Scientist: The surface this binder covers includes an exposed strand edge, neighboring helices and several loops of a thioesterase domain-containing protein from Micrococcales.

The target sequence is: MLETRNPEITRDETWLATIMAETDRAKEAFGIEIAELERGRAVLTMEITEAMVNGFGITHGGLVFTLADTAFAYACNEDATVTVASGADITFAKATHAGQTLTATAERRWRSGRNGLYDVSIVDETGETVAEFRGRSFGTSRPAPSTPAGAGGPA

The starting minibinder, 77 residues long, is: SLGLDEENYGYRLRVDYIPPEEADGSDYEVSLPGQPWVMRVEPADPDSTPSDETLRAFAREFRQVMDVVWERYLARN

Backbone model:
């Protein structure tokens, strides 16, 4: 059970998400923070800045997708098998604006063999649903990648 | 602006990461240099069909996000 404060993530080579957390590319680019990390589960936060909204003052859908996909990547890389996304469905339920903080919670629903299914729910500070995402994962036989997975791509 | 402003917000997308050789070059596909995949974006179901403009806007926004990630990565190296 992870606490809500920013825990120190200890590197564990049997758990690729702990290694992924060291590269920190999406965190630096968009201020995405890991609040909780467990095998098959990740909680991330992202504060929406004025640079993140479109001409209507609404957070870019691509960024909301990126937050969900990043949480999914941490959740699905829950062992030593390099695990990538094969696809996802996303529902954009509520517009958000600069000054809000979004919380994405990714959780395993099912795994069998190489295939997995993970849901990500994004809520705002009031607990209202901003987006719902379902990612389809595939365990590969690849060695751990030397380049960052990046937002919106396979881990 | 369909699905992009407050009044008409709410839509669903399906995303598939496909090999570049399976890409057909449609306006709803996003490819990035050096990536082993192409993102294909489409409506998630017939009851939640976003406009072509919304699909293209999502693809552009995702491309812009990936450009920022990639630029910051390159700036360090």
């Amino acid at each position: 059970m992870l606490e809500t404060r920013n825990p120190e993530i200890t590197r564990d080579e049997t758990w690729l998400a702990t290694i992924m957390a060291e590269t920190d590319r999406a965190k630096e680019a968009f201020g995405i923070e890991i609040a909780e990390l467990e095998r098959g589960r990740a909680v991330l936060t992202m504060e929406i800045t004025e640079a993140m909204v479109n001409g209507f003052g609404i957070t870019h859908g691509g960024l909301v997708f990126t937050l969900a996909d990043t949480a999914f990547a941490y959740a699905c890389n829950e062992d030593a098998t390099v695990t990538v996304a094969s696809g996802a469905d996303i529902t954009f339920a509520k517009a958000t604006h600069a000054g809000q903080t979004l919380t994405a919670t990714a959780e395993r629903r099912w795994r069998s063999g190489r295939n997995g299914l993970y849901d990500v729910s994004i809520v705002d500070e009031t607990g209202e649903t901003v987006a719902e995402f379902r990612g389809r994962s595939f365990g590969t036989s690849r060695p751990a990648p030397s380049t960052p997975a990046g937002a919106g791509g396979p881990a | 602006s369909l699905g992009l402003d407050e009044e008409n917000y709410g839509y669903r997308l399906r995303v598939d990461y496909i090999p570049p050789e399976e890409a057909d070059g449609s306006d709803y596909e996003v490819s990035l240099p050096g990536q082993p995949w192409v993102m294909r974006v489409e409506p998630a179901d017939p009851d939640s069909t976003p406009s072509d403009e919304t699909l293209r806007a999502f693809a552009r926004e995702f491309r812009q996000v990936m450009d920022v990630v990639w630029e910051r990565y390159l700036a360090r190296n």

Colleague: Every structure and binding change we discuss is computed, not measured. Each trial mutates the parent, meaning the best binder so far.

Scientist: Take p.Arg12Met/p.Met39Ile/p.Phe58Gln/p.Val68Thr. The binder's strand residues Arg12 and Met39 touch target Thr91 and Phe65, respectively. On its helix, Phe58 meets target Gly61, Gly62, Phe65 and Phe92, and Val68 meets target Phe30. Is binding up, down or flat?

Colleague: Down, in the prediction. The binder shifts, Met12 only grazes the target strand, and the other three make no lasting contact. Lost hydrophobic packing is a likely cause, though no single mutation can be blamed.

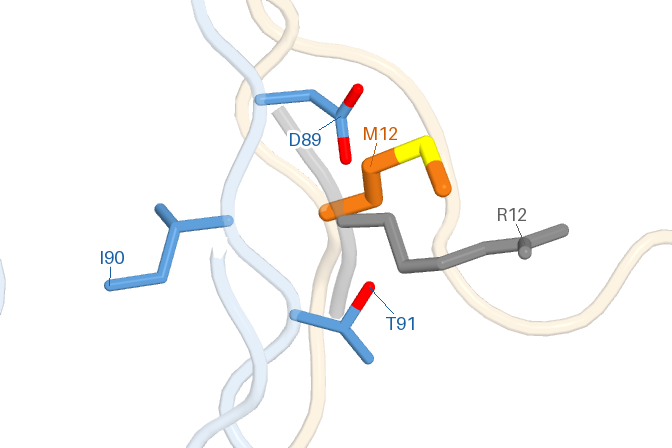
The p.Arg12Met site, with the old side chain gray, the new one orange, and target Asp89, Ile90 and Thr91 blue. Throughout, dashed lines are the polar contacts of just the one model drawn; the text goes by what most predictions agree on, which may be fewer bonds.

Scientist: Val65, on the binder's helix, rests against target Phe30, Leu63 and Thr66. Does p.Val65Tyr leave affinity intact?

Colleague: Yes, predicted affinity is about the same, so the parent stays. Tyrosine keeps target Phe30 and Leu63 and trades Thr66 for Gly62. There seems to be room for a ring, but no reward.

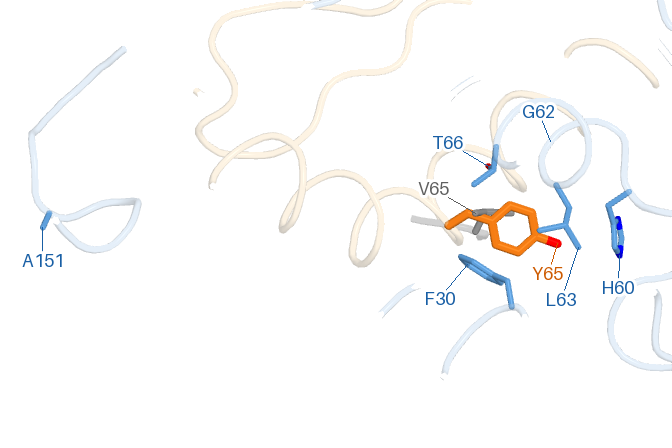
The p.Val65Tyr site with target Phe30, Gly62, Leu63 and Thr66.

Scientist: Glu6, in a binder loop, hydrogen-bonds to target His97. How does p.Glu6Thr look?

Colleague: Poor; modelled binding deteriorates. Threonine touches target Ile58 instead, and binder Leu4 loses its backbone hydrogen bond to target Asn54. The shorter, branched side chain may seat the loop less well.

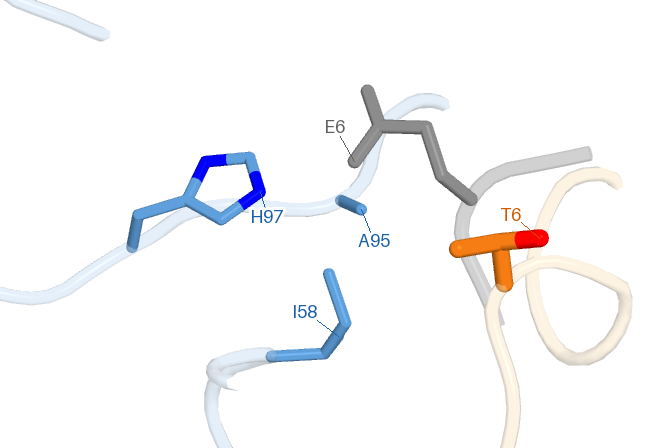
The p.Glu6Thr site with target Ile58, Ala95 and His97.

Scientist: Arg12, on the binder's first strand, lies against target Thr91. Is p.Arg12His going to bind worse?

Colleague: Yes, it is predicted to. Yet histidine hydrogen-bonds to target Thr91 and the Ile90 backbone, so the contacts don't explain the loss. Extra hydrogen bonds need not help, since polar groups give up water to form them.

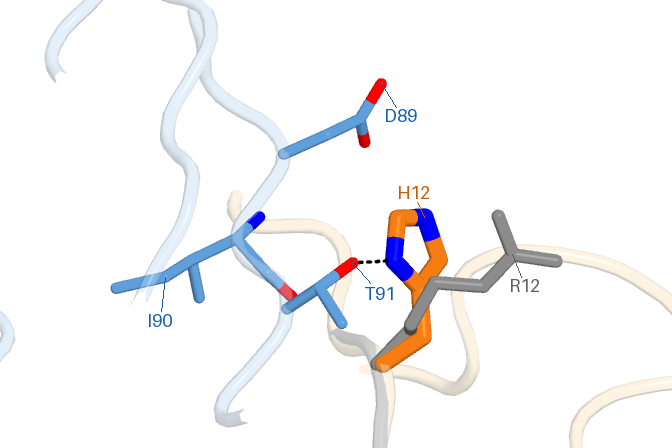
The p.Arg12His site with target Asp89, Ile90 and Thr91.

Scientist: Suppose someone swaps in p.Leu4Ile/p.Tyr17Phe/p.Pro19Arg/p.Phe58His. Binder Leu4 bonds to target Asn54, while loop residue Pro19 has no stable partner. Tyr17, on the first strand, covers target Ala85 to Gly87 and the target's tail, and Phe58 sits against the glycine and phenylalanine patch. Is that an upgrade?

Colleague: No, a predicted downgrade. Ile4 keeps the backbone bond, but the binder moves, Phe17 only brushes target Gly87, and neither Arg19 nor His58 holds a contact. The changes at 17 and 58 are plausible causes, though neither is isolated.

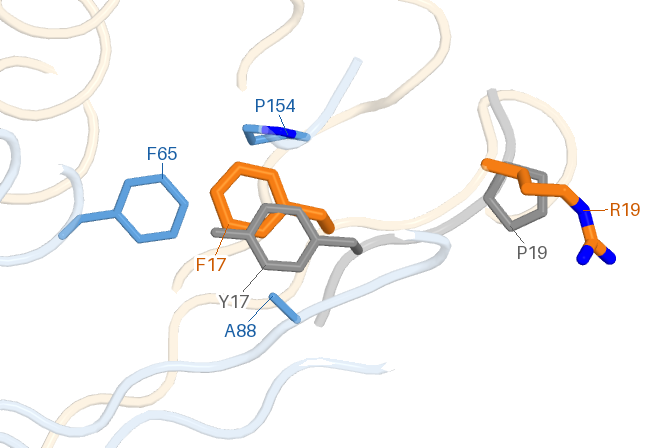
The p.Tyr17Phe/p.Pro19Arg sites with target Phe65, Ala88 and Pro154, the old binder overlaid on the new pose.

Scientist: Met66, on the binder's helix, touches Ala151 in the target's tail. Up, down or flat for p.Met66Ile?

Colleague: Computed binding goes down. Isoleucine finds no consistent partner, binder Val15 loses its backbone hydrogen bond to target Arg136, and binder Val65 leaves target Thr66. Branching near the backbone may disturb the surrounding fit.

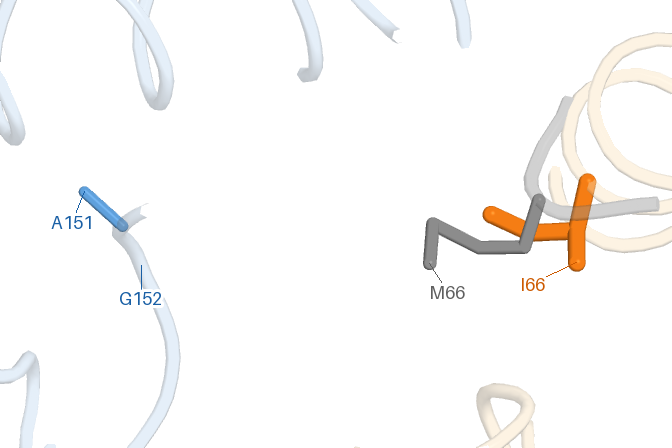
The p.Met66Ile site with target Ala151 and Gly152.

Scientist: Thr54, on the same helix, has no regular contact with the target. Does affinity survive p.Thr54Ile?

Colleague: Yes, it is expected to hold level, and the parent is unchanged. Isoleucine doesn't engage the target either, which probably explains the indifference, although some contacts elsewhere rearrange.

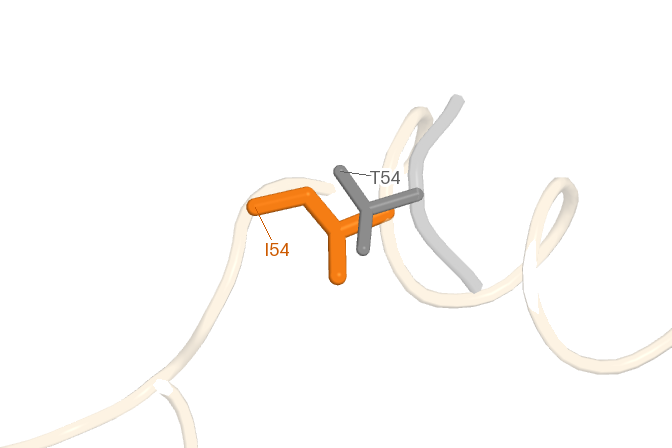
The p.Thr54Ile site, with no target residue near enough to draw.

Scientist: Binder Leu13, on the first strand, pairs its backbone with target Ile90 and leans on Phe92. How does p.Leu13Phe look?

Colleague: Poor, with weaker predicted binding. The ring still touches target Phe92, but the bond to Ile90 disappears, as does the backbone bond from binder Tyr11 to target Phe92. The extra bulk probably pries the paired strands apart.

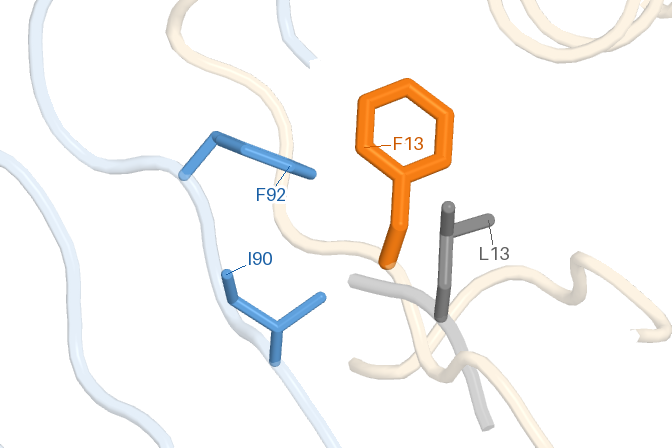
The p.Leu13Phe site with target Ile90 and Phe92.

Scientist: Next door, binder Arg14 forms a salt bridge with target Asp89 but lies near the positive target Arg136. Will p.Arg14Asp bind worse?

Colleague: Yes, worse in the model. Aspartate puts a negative charge beside target Asp89. Turning that attraction into repulsion apparently outweighs any relief near Arg136.

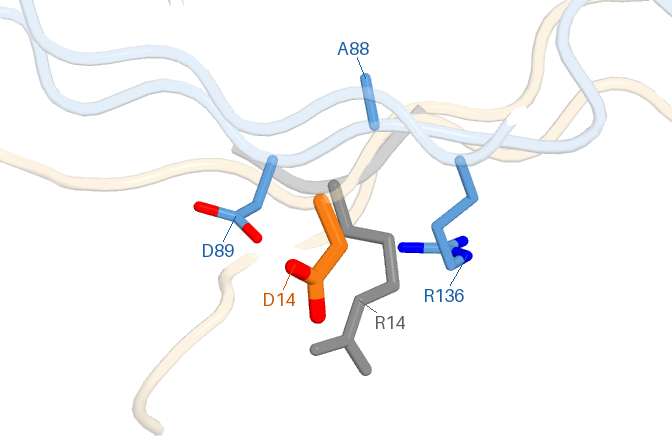
The p.Arg14Asp site with target Ala88, Asp89 and Arg136.

Scientist: Phe62, on the binder's helix, presses against target Phe65. Would p.Phe62Ile be an upgrade?

Colleague: No, a computed downgrade. Isoleucine still reaches target Phe65, but the binder's first strand loses its salt bridge to target Asp89 and a hydrogen bond to Arg136. A broad ring may fill this space better than a smaller, branched group.

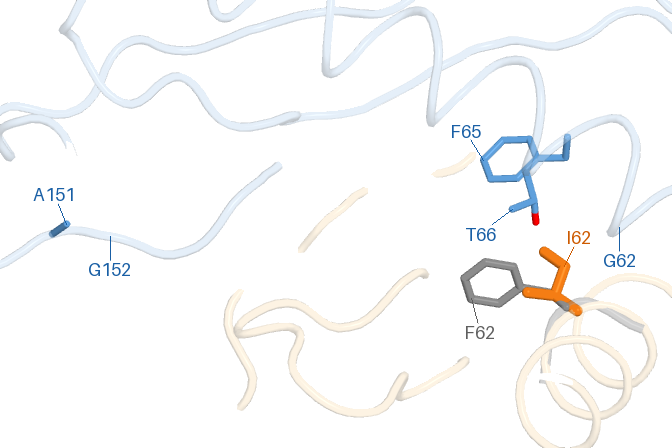
The p.Phe62Ile site with target Gly62, Phe65 and Thr66.

Scientist: And p.Phe62Tyr, at that same contact with target Phe65: up, down or flat?

Colleague: Up, by prediction, and this becomes the parent. Tyrosine keeps the contact, while binder Arg14 and Val15 gain packing against target Asp89 and Ala88, respectively. That fits a preference for an aromatic ring, though the contacts don't reveal what the hydroxyl adds.

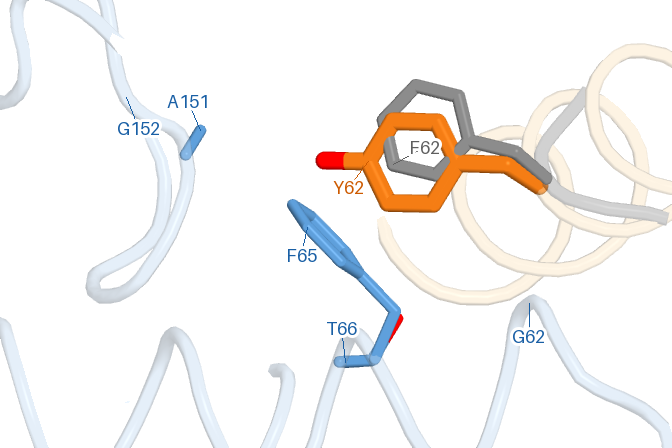
The p.Phe62Tyr site with target Gly62, Phe65 and Thr66.

Scientist: Consider p.Ser31Pro/p.Gln35Thr/p.Val69Ile/p.Arg72Met. Binder Ser31, in the second strand, and Gln35, in a loop, have no settled target contacts. On the helix, Val69 touches target Ala26 and Phe30, and Arg72 touches target Ala29. Does affinity stay where it is?

Colleague: No, predicted affinity actually increases, and all four mutations pass into the parent. Ile69 keeps the same partners, Met72 lies along target Glu28 and Ala29, and binder Glu6 picks up target Ala95. Fuller nonpolar coverage of the target helix could be the reason, but the credit belongs to the set.

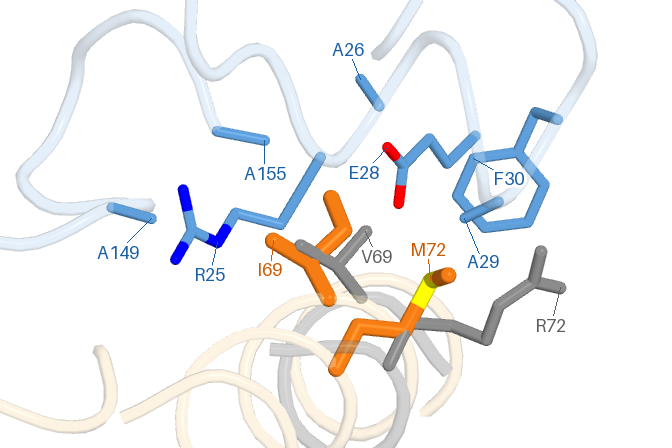
The p.Val69Ile/p.Arg72Met sites with target Ala26, Glu28, Ala29 and Phe30.

Scientist: Glu61, on the binder's helix, hydrogen-bonds to target His60 and the backbone of Gly61 and Gly62. How does p.Glu61Arg look?

Colleague: Very poor; modelled binding falls sharply. Arginine still bonds to target His60 and touches Gly62 and Leu63, but the bonds to the glycine backbones vanish and the binder shifts. Those glycines begin a target helix, where free backbone NH groups welcome a negative charge. Glutamate probably caps that helix end, which arginine cannot do in the same way.

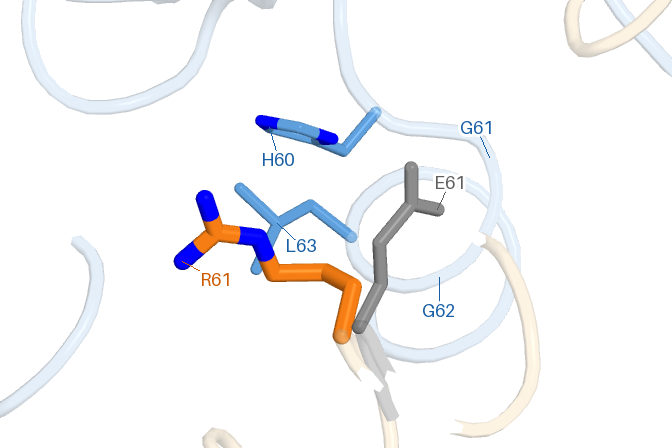
The p.Glu61Arg site with target His60, Gly61, Gly62 and Leu63.

Scientist: Leu2, in the binder's opening loop, rests on target Phe56. Is p.Leu2Met going to bind worse?

Colleague: No, about equally in the prediction, so the parent keeps leucine. Methionine retains target Phe56 and adds packing and a backbone hydrogen bond with Gly55. Contacts so near a chain end may be too mobile to add much.

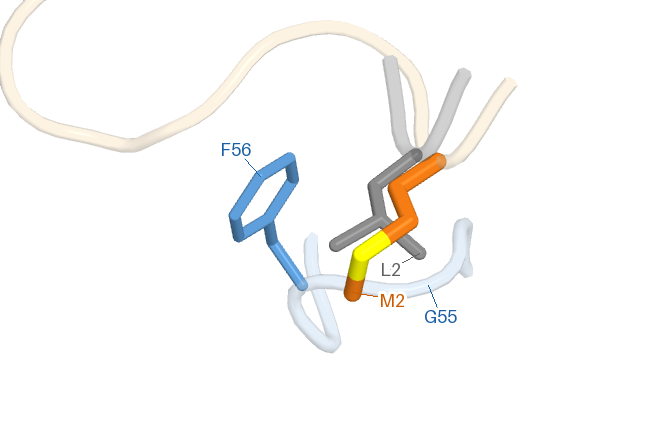
The p.Leu2Met site with target Gly55 and Phe56.

Scientist: Suppose we have p.Leu2Val/p.Glu6Ser/p.Arg12Lys/p.Tyr17Ser. In the parent, the first three positions touch target Phe56, Ala95 and Thr91, respectively, while Tyr17 covers target Ala85 to Gly87 and pairs backbones with Ser86. An upgrade?

Colleague: No, a predicted downgrade. Val2 loses its hold, Ser6 merely skims target Ile58, and Lys12 touches target Asp89 and Thr91. Ser17 keeps the backbone pairing and adds a hydrogen bond to target Ser86, but the ring's packing is gone. The smaller side chains probably cover too little surface, though their effects can't be separated.

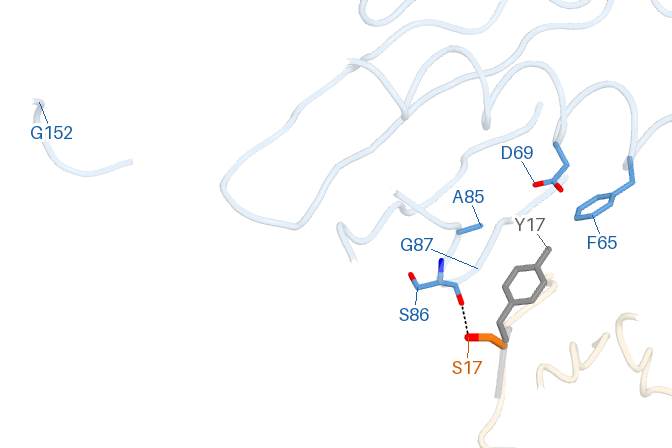
The p.Tyr17Ser site with target Ala85, Ser86 and Gly87.

Scientist: The parent's loop residue Thr35 has no persistent target contact. Up, down or flat for p.Thr35Ser?

Colleague: Flat, as computed, so threonine stays. Serine makes only glancing contact with target Pro154, and a conservative change at the rim probably matters little.

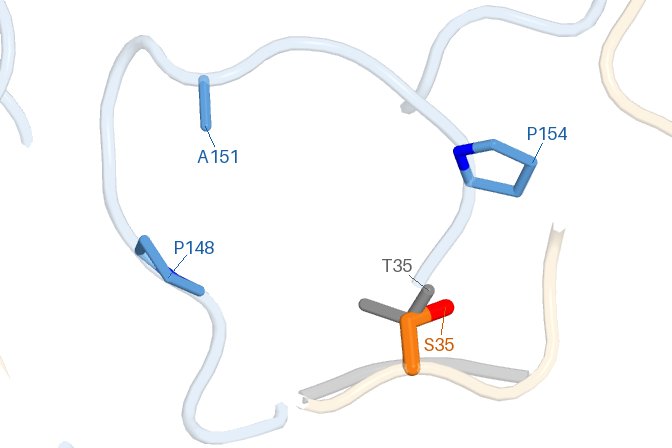
The p.Thr35Ser site with target Pro148, Ala151 and Pro154.

Scientist: Which design comes out best overall?

Colleague: The one carrying p.Ser31Pro/p.Gln35Thr/p.Phe62Tyr/p.Val69Ile/p.Arg72Met. Its predicted binding is far better than the starting design's, and its interface is modelled with confidence.

Its sequence is: SLGLDEENYGYRLRVDYIPPEEADGSDYEVPLPGTPWVMRVEPADPDSTPSDETLRAFAREYRQVMDVIWEMYLARN

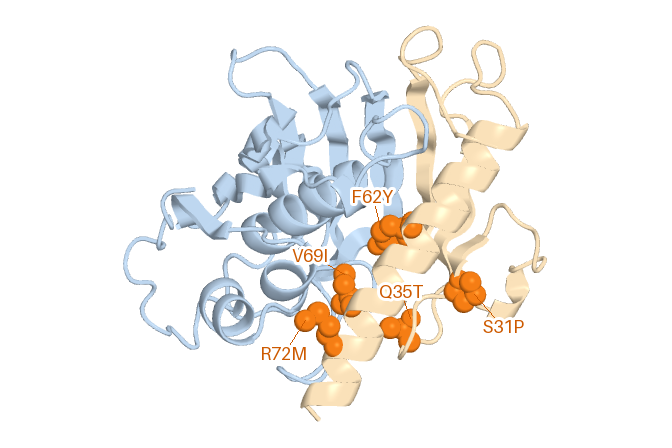
The whole final complex, with the target pale blue, the binder pale orange, and side chains that differ from the start as orange spheres.

Scientist: So what does this target want from a binder?

Colleague: The predictions favor a strand that pairs with the target's exposed edge, joining binder Tyr11, Leu13, Val15 and Tyr17 to the backbones of target Phe92, Ile90, Ala88 and Ser86. Along it, they prefer leucine to a bulkier ring at 13, arginine at 12 and at 14 facing target Asp89, and possibly tyrosine at 17. Binder Asp16 supplies a salt bridge to target Arg136, though no trial tests it.

On the binder's helix, they favor glutamate at 61 against the start of the target helix, tyrosine at 62 against target Phe65, and methionine over isoleucine at 66. Binder Phe58, Ile69 and Met72 appear to provide useful nonpolar packing, but that evidence comes only from combined mutations.

The changes to avoid, by these predictions, are reversing the charge at binder position 14 or especially 61, crowding the paired strands, shortening binder Glu6, and trading broad packing for small or polar side chains.